Client: The target is a thiamine pyrophosphate enzyme N-terminal TPP-binding domain-containing protein from a Thorarchaeota archaeon, possibly just one domain: MNTTKFGVPGSLLKDHIGDADIPCTDEGEAMAMACGAWLAGKEPSVYMQNSGLGNCVDIITSLYKPYKIPLPKLLLSLRRKPEHHRFMGSITVKLLRLLEYPQGKVTIIEEK

The starting design is a 63-residue minibinder: MTEAEKEADKMEKRATKKLLKNYDDDDDDDLTEEEEEERLETARYWARTSARQYILRLYKKNQ

In silico complex, binder last:
Amino acid sequence: MNTTKFGVPGSLLKDHIGDADIPCTDEGEAMAMACGAWLAGKEPSVYMQNSGLGNCVDIITSLYKPYKIPLPKLLLSLRRKPEHHRFMGSITVKLLRLLEYPQGKVTIIEEK
Amino acid sequence: MTEAEKEADKMEKRATKKLLKNYDDDDDDDLTEEEEEERLETARYWARTSARQYILRLYKKNQ
């Protein structure tokens, strides 16, 4: 079965994996659509820039965790530059740990 | 009603039931009537915003 990719259109991950199969307006919507795909019997994956993980806290804690929905495979672009990205870059892995995101489901691509 | 909306309605109903089954706390029989209503409405909200919207987006993509 095809893996369905959800993500917000953008240039950072486009070079690595191409365009999303179903483009979304924000990362929360991407996670919602991934849940919908899973409920429909498909295998979802989600890609986003690391700052987008903050947009997913609500849906992870309010839908995925309470309803025991498996979190999708996550392709995460980790950006540390320019300076205004530095703090989020430094806490991204810690945030994944706090959310108890399965480590085997996260692939991190470090961006310059 | 369009074919996409018919399929989305079917999926929303199935997803609501699956979410309610998965929303397992250890003791469902102690919920108040208000808590049962909130549990149902929350499951409907997530089924609508996840599963229903996914089906609608699939049909739109395939046009």

How does it sit?

Consultant: Every structure and outcome here is computed, with nothing measured. The binder's first helix lays M11, K18, L19, N22 and Y23 across the target's W38, L39, A40, P66, Y67 and I69. Its second helix places W46 against I59, S62, L63 and Y67, and Y54 against F6, I22, G36, A37 and A40.

Client: What about M to D at position 11 with Y to M at position 54?

Consultant: The pair is predicted to be severely damaging, leaving no reliable pose. Binder M11 covers the target's L39 and A40, and Y54 fills a nonpolar patch. Adding charge or losing the ring could be responsible.

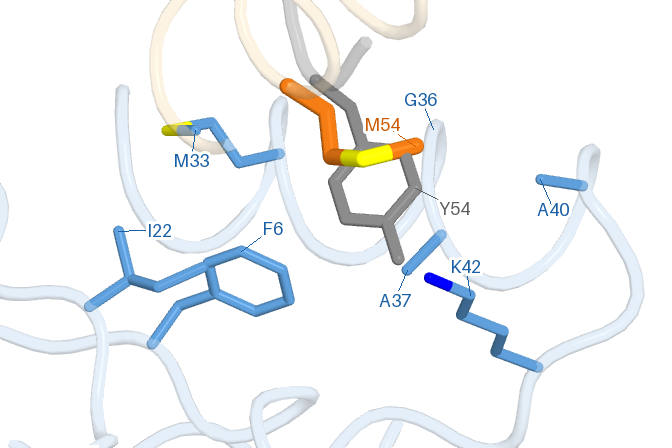
Y to M at position 54 near target F6, I22 and G36, with the old side chain gray, the new one orange and target residues blue. Only one of the repeated predictions is pictured each time, with dashes for its possible hydrogen bonds; the text goes by what most predictions agree on, which may be fewer bonds.

Client: K to A at position 18 with K to R at position 61?

Consultant: Both are predicted to be tolerated. Binder A18 gives up the target's W38 and L39, while R61 only grazes A20, D21 and I22, losing the hydrogen bond to D21's backbone. Binder W46 also leaves Y67. These contacts seem dispensable.

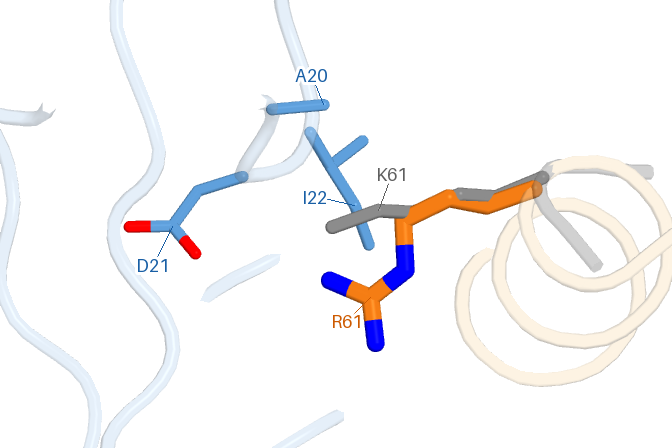
K to R at position 61 beside target A20, D21 and I22.

Client: N to F at position 22?

Consultant: This is computed to be neutral. The binder trades a hydrogen bond to the backbone of target Y67 for ring contacts with W38, Y67 and I69. Its K18 leaves W38 and bonds to L39's backbone. Gains and losses may cancel.

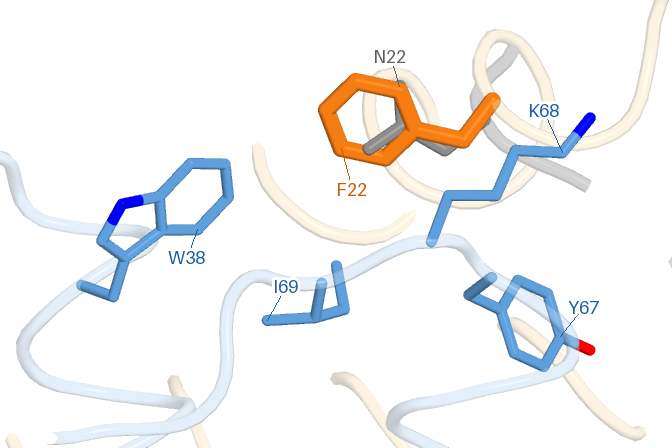
N to F at position 22 among target W38, Y67 and I69.

Client: T to M at position 42 with Y to E at position 54?

Consultant: That variant is computed to be highly unfavorable, and its placement is uncertain. Binder T42 originally touches target Y67. I suspect the carboxylate at 54, which is costly to bury, but the longer methionine may contribute.

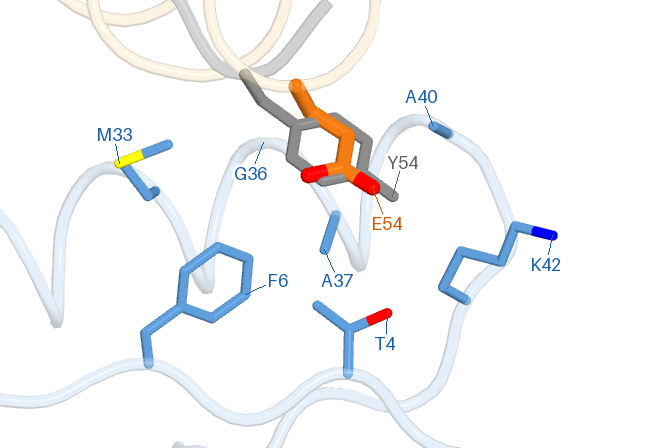
Y to E at position 54 near target F6, G36 and A37.

Client: M to A at position 11?

Consultant: It is predicted to be tolerated, although alanine no longer reaches the target's L39 and A40. This suggests the earlier loss with aspartate here involves more than removing methionine.

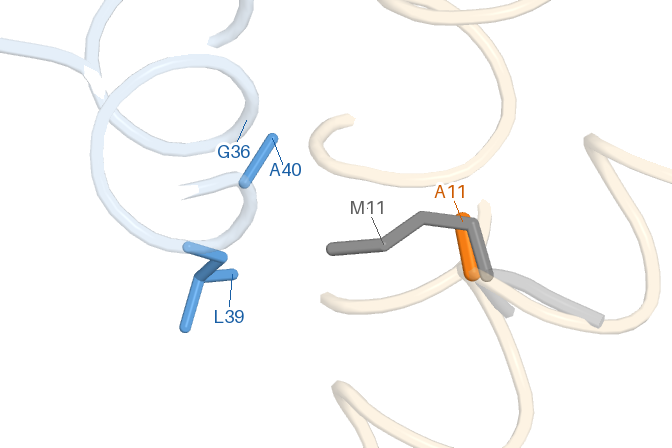
M to A at position 11 opposite target L39 and A40.

Client: A to F at position 43 with L to M at position 58?

Consultant: Binding is predicted to be far weaker, with no dependable arrangement. The original residues only brush the target's Y67 and I22, respectively. Phenylalanine might crowd the interface or the binder's own helices, but the contacts don't settle it.

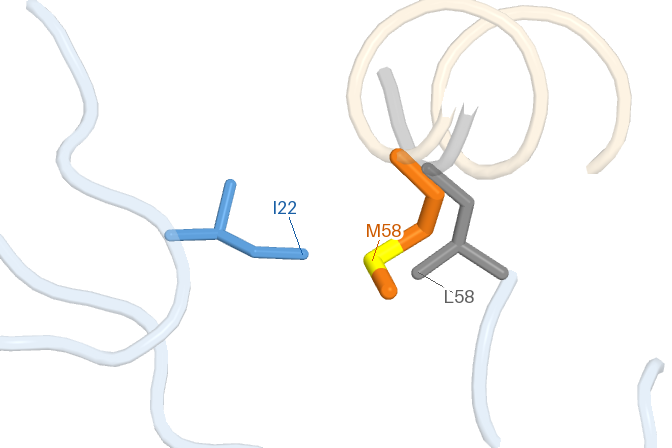
L to M at position 58 near target I22.

Client: S to K at position 50 with R to K at position 57?

Consultant: Together they are predicted to be strongly damaging. Binder S50 sits against the target's A32 and C35, whereas lysine touches A32 and L63. K57 retains arginine's salt bridge to target E29 and contact with M33, but loses I22 and the hydrogen bond to P23's backbone.

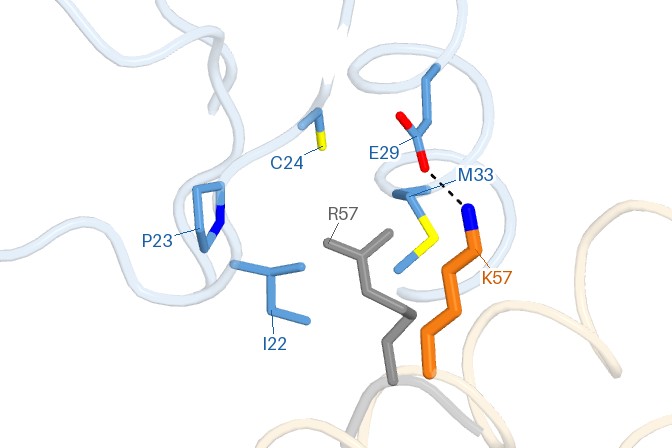
R to K at position 57 beside target I22, P23, E29 and M33.

Client: A to D at position 15 with Y to N at position 54?

Consultant: The result is computed to be very unfavorable, without a credible pose. Binder A15 lies close to target L39, a poor neighbor for a charge, and asparagine probably cannot cover the tyrosine's patch. Either could explain it.

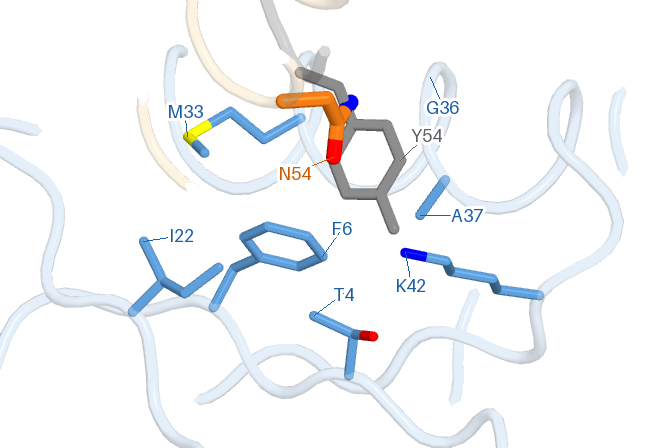
Y to N at position 54 near target F6, I22 and G36.

Client: L to K at position 19 with Y to R at position 23?

Consultant: This variant is predicted to bind much more weakly and has no settled position. The binder's L19 and Y23 together cover the target's P66, Y67 and I69. Positive charges plausibly suit that greasy surface poorly.

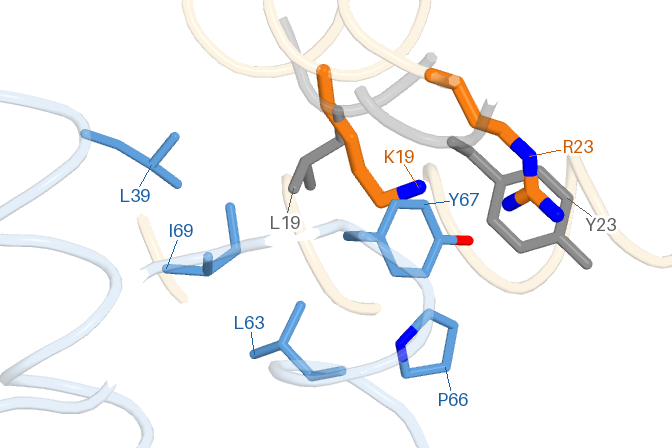
L to K at position 19 and Y to R at position 23, laid onto the earlier pose near target P66, Y67 and I69.

Client: T to S at position 2?

Consultant: The substitution is computed to be neutral. Neither residue makes lasting contact with the target from this loop.

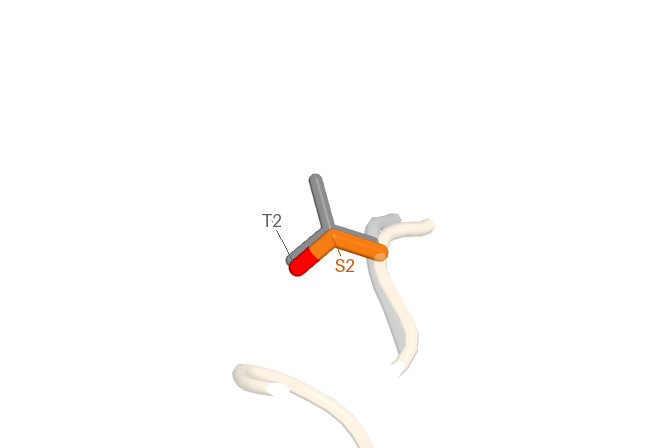
T to S at position 2, with no target residue close enough to draw.

Client: S to K at position 50 alone?

Consultant: Even alone, it is predicted to be severely damaging. Lysine again exchanges the target's C35 for L63. Binder M11, Y23 and Q53 lose contacts, while A15, K18 and L19 gain some. The long, charged side chain apparently shifts the binder, and could account for the earlier loss alongside K57.

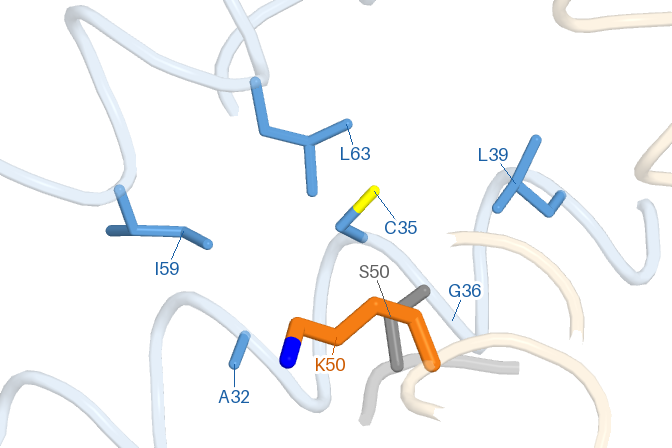
S to K at position 50 among target A32, C35 and L63.

Client: A to E at position 15 with D to M at position 24?

Consultant: These are computed to be strongly unfavorable, yielding no trustworthy pose. Binder D24 has no consistent target contact, so suspicion falls on another acid beside target L39, though that substitution is not isolated.

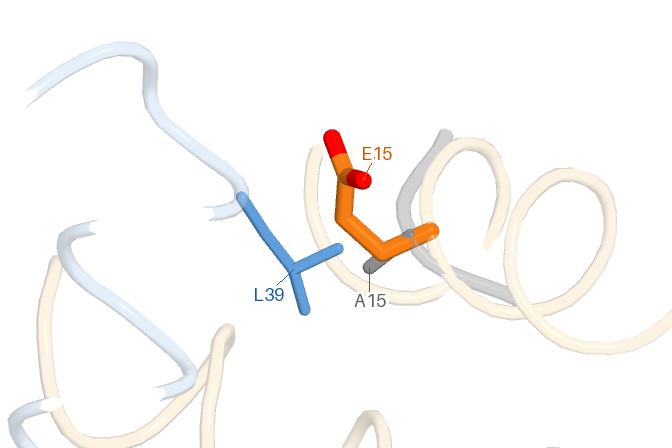
A to E at position 15 beside target L39.

Client: T to I at position 42 with R to A at position 57?

Consultant: The combination is predicted to be advantageous and becomes the incumbent. Binder I42 touches target Y67 more lightly than threonine does. A57 keeps I22 but gives up M33, the P23 hydrogen bond and the E29 salt bridge. The contacts don't explain the gain, and neither substitution can take sole credit.

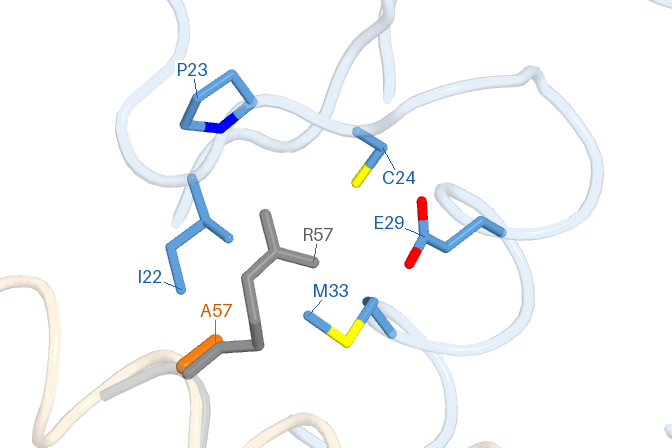
R to A at position 57 near target I22, P23, E29 and M33.

Client: On that incumbent, A to Y at position 51 with A to L at position 57?

Consultant: The pair is predicted to be heavily damaging, and the pose becomes unreliable. These binder alanines rest against the target's L39 and I22, respectively. Since position 57 also accommodates arginine, crowding at 51 seems likelier, though leucine's branching could matter.

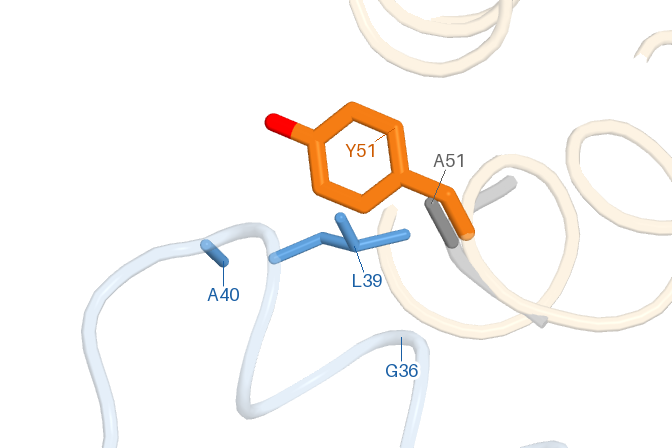
A to Y at position 51 near target G36, L39 and A40.

Client: L to Q at position 19 with Y to R at position 54?

Consultant: Far weaker binding is predicted, with no convincing placement. The binder loses leucine against the target's Y67 and I69, and tyrosine against the F6 patch. Both replacements are polar, so either may weaken hydrophobic packing.

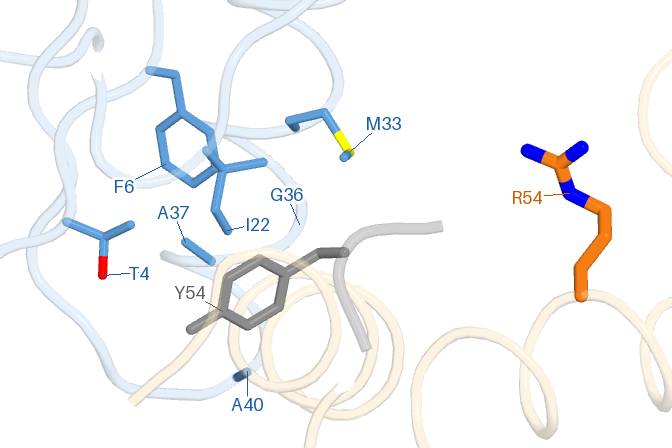
Y to R at position 54, laid onto the earlier pose near target F6, I22 and G36.

Client: S to T at position 50?

Consultant: This variant is predicted to bind more tightly and is the new incumbent, retaining I42 and A57. Threonine touches the target's A32 and C35, just as serine does. Its extra methyl probably fills a small space that suits lysine poorly.

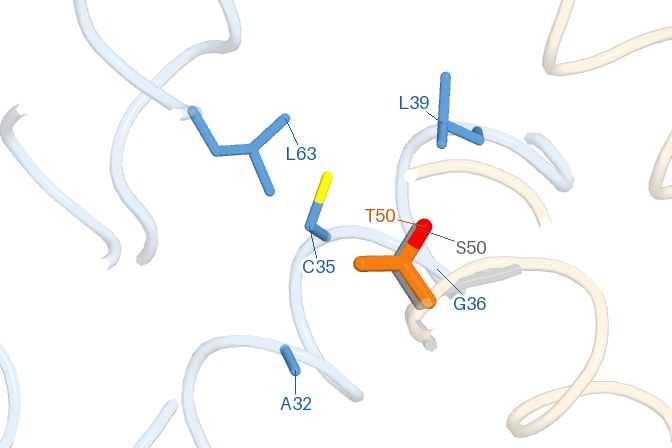
S to T at position 50 against target A32 and C35.

Client: E to K at position 3 with A to R at position 57?

Consultant: They are computed to be neutral, so the incumbent stays. Binder position 3 remains clear of the target. Arginine keeps I22 and restores the P23 hydrogen bond and E29 salt bridge, and binder Q53 regains M33. Those polar bonds may only repay the cost of shedding water.

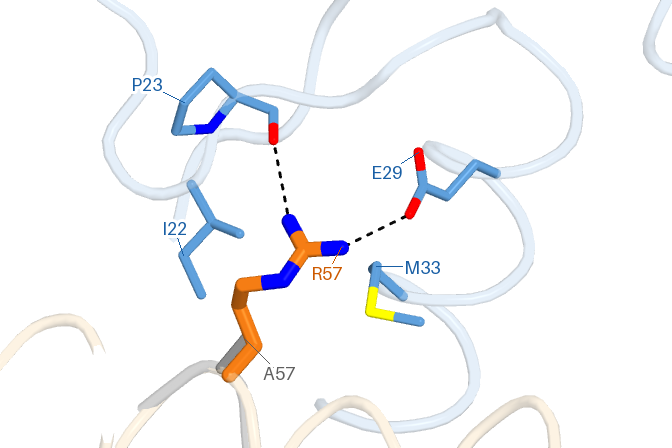
A to R at position 57 beside target I22, P23 and E29.

Client: T to L at position 49?

Consultant: It is predicted to be tolerated, without gain. Both side chains merely skim target A32, so the added bulk seems to find little to cover.

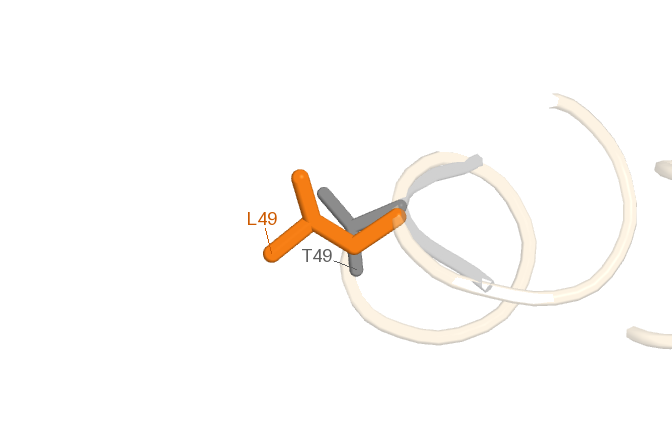
T to L at position 49, with no target residue close enough to draw.

Client: Y to E at position 23?

Consultant: This too is predicted to be tolerated. Glutamate keeps target Y67 but loses P66, while binder N22 stops packing against Y67 and L19 gains L39. That hints that L19 matters more in their earlier joint substitution, although glutamate and arginine differ.

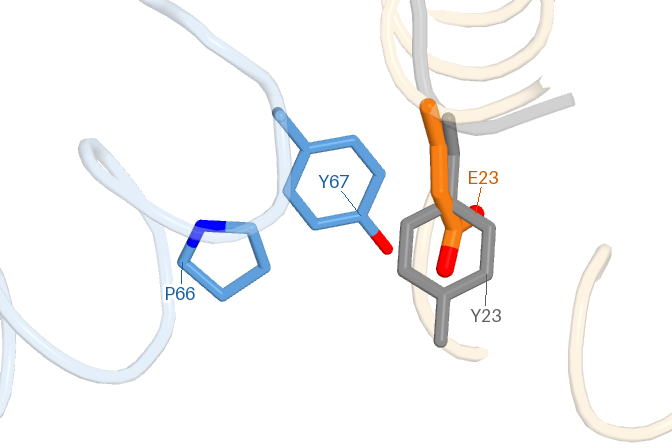
Y to E at position 23 near target P66 and Y67.

Client: Which design comes out best?

Consultant: The one carrying T to I at position 42, S to T at position 50 and R to A at position 57. It is predicted to bind more tightly than the start, with a confidently modelled interface: MTEAEKEADKMEKRATKKLLKNYDDDDDDDLTEEEEEERLEIARYWARTTARQYILALYKKNQ

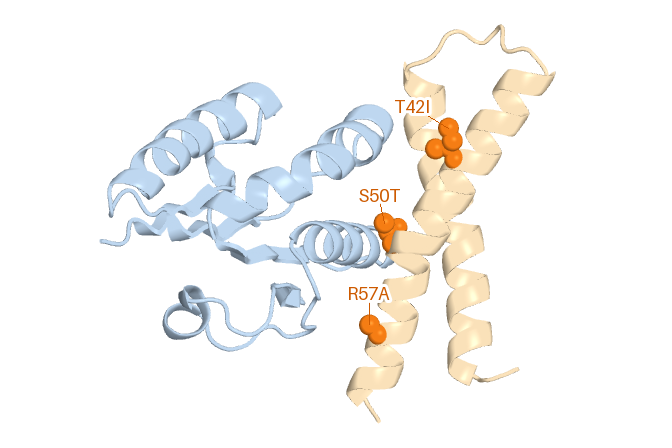
The final complex, with the target pale blue, the binder pale orange and the changed side chains as orange spheres.

Client: What does this target want from a binder?

Consultant: The predictions favor close, mostly nonpolar packing. Keep the binder's aromatic Y54 on the target's F6, I22, G36, A37 and A40, and hydrophobic L19 on Y67 and I69, though neither is substituted alone. W46 spans I59, S62, L63 and Y67, but is never varied. Position 50 favors compact threonine against A32 and C35, and I42 with A57 is favorable as a pair.

Binder positions 11, 18, 22, 23, 49 and 61 allow some change, and extra polar bonds from 57 bring no evident benefit. The clearest thing to avoid is lysine at 50. Paired substitutions also argue against acids at 15, polar residues at 19 or 54, and large rings at 43 or 51.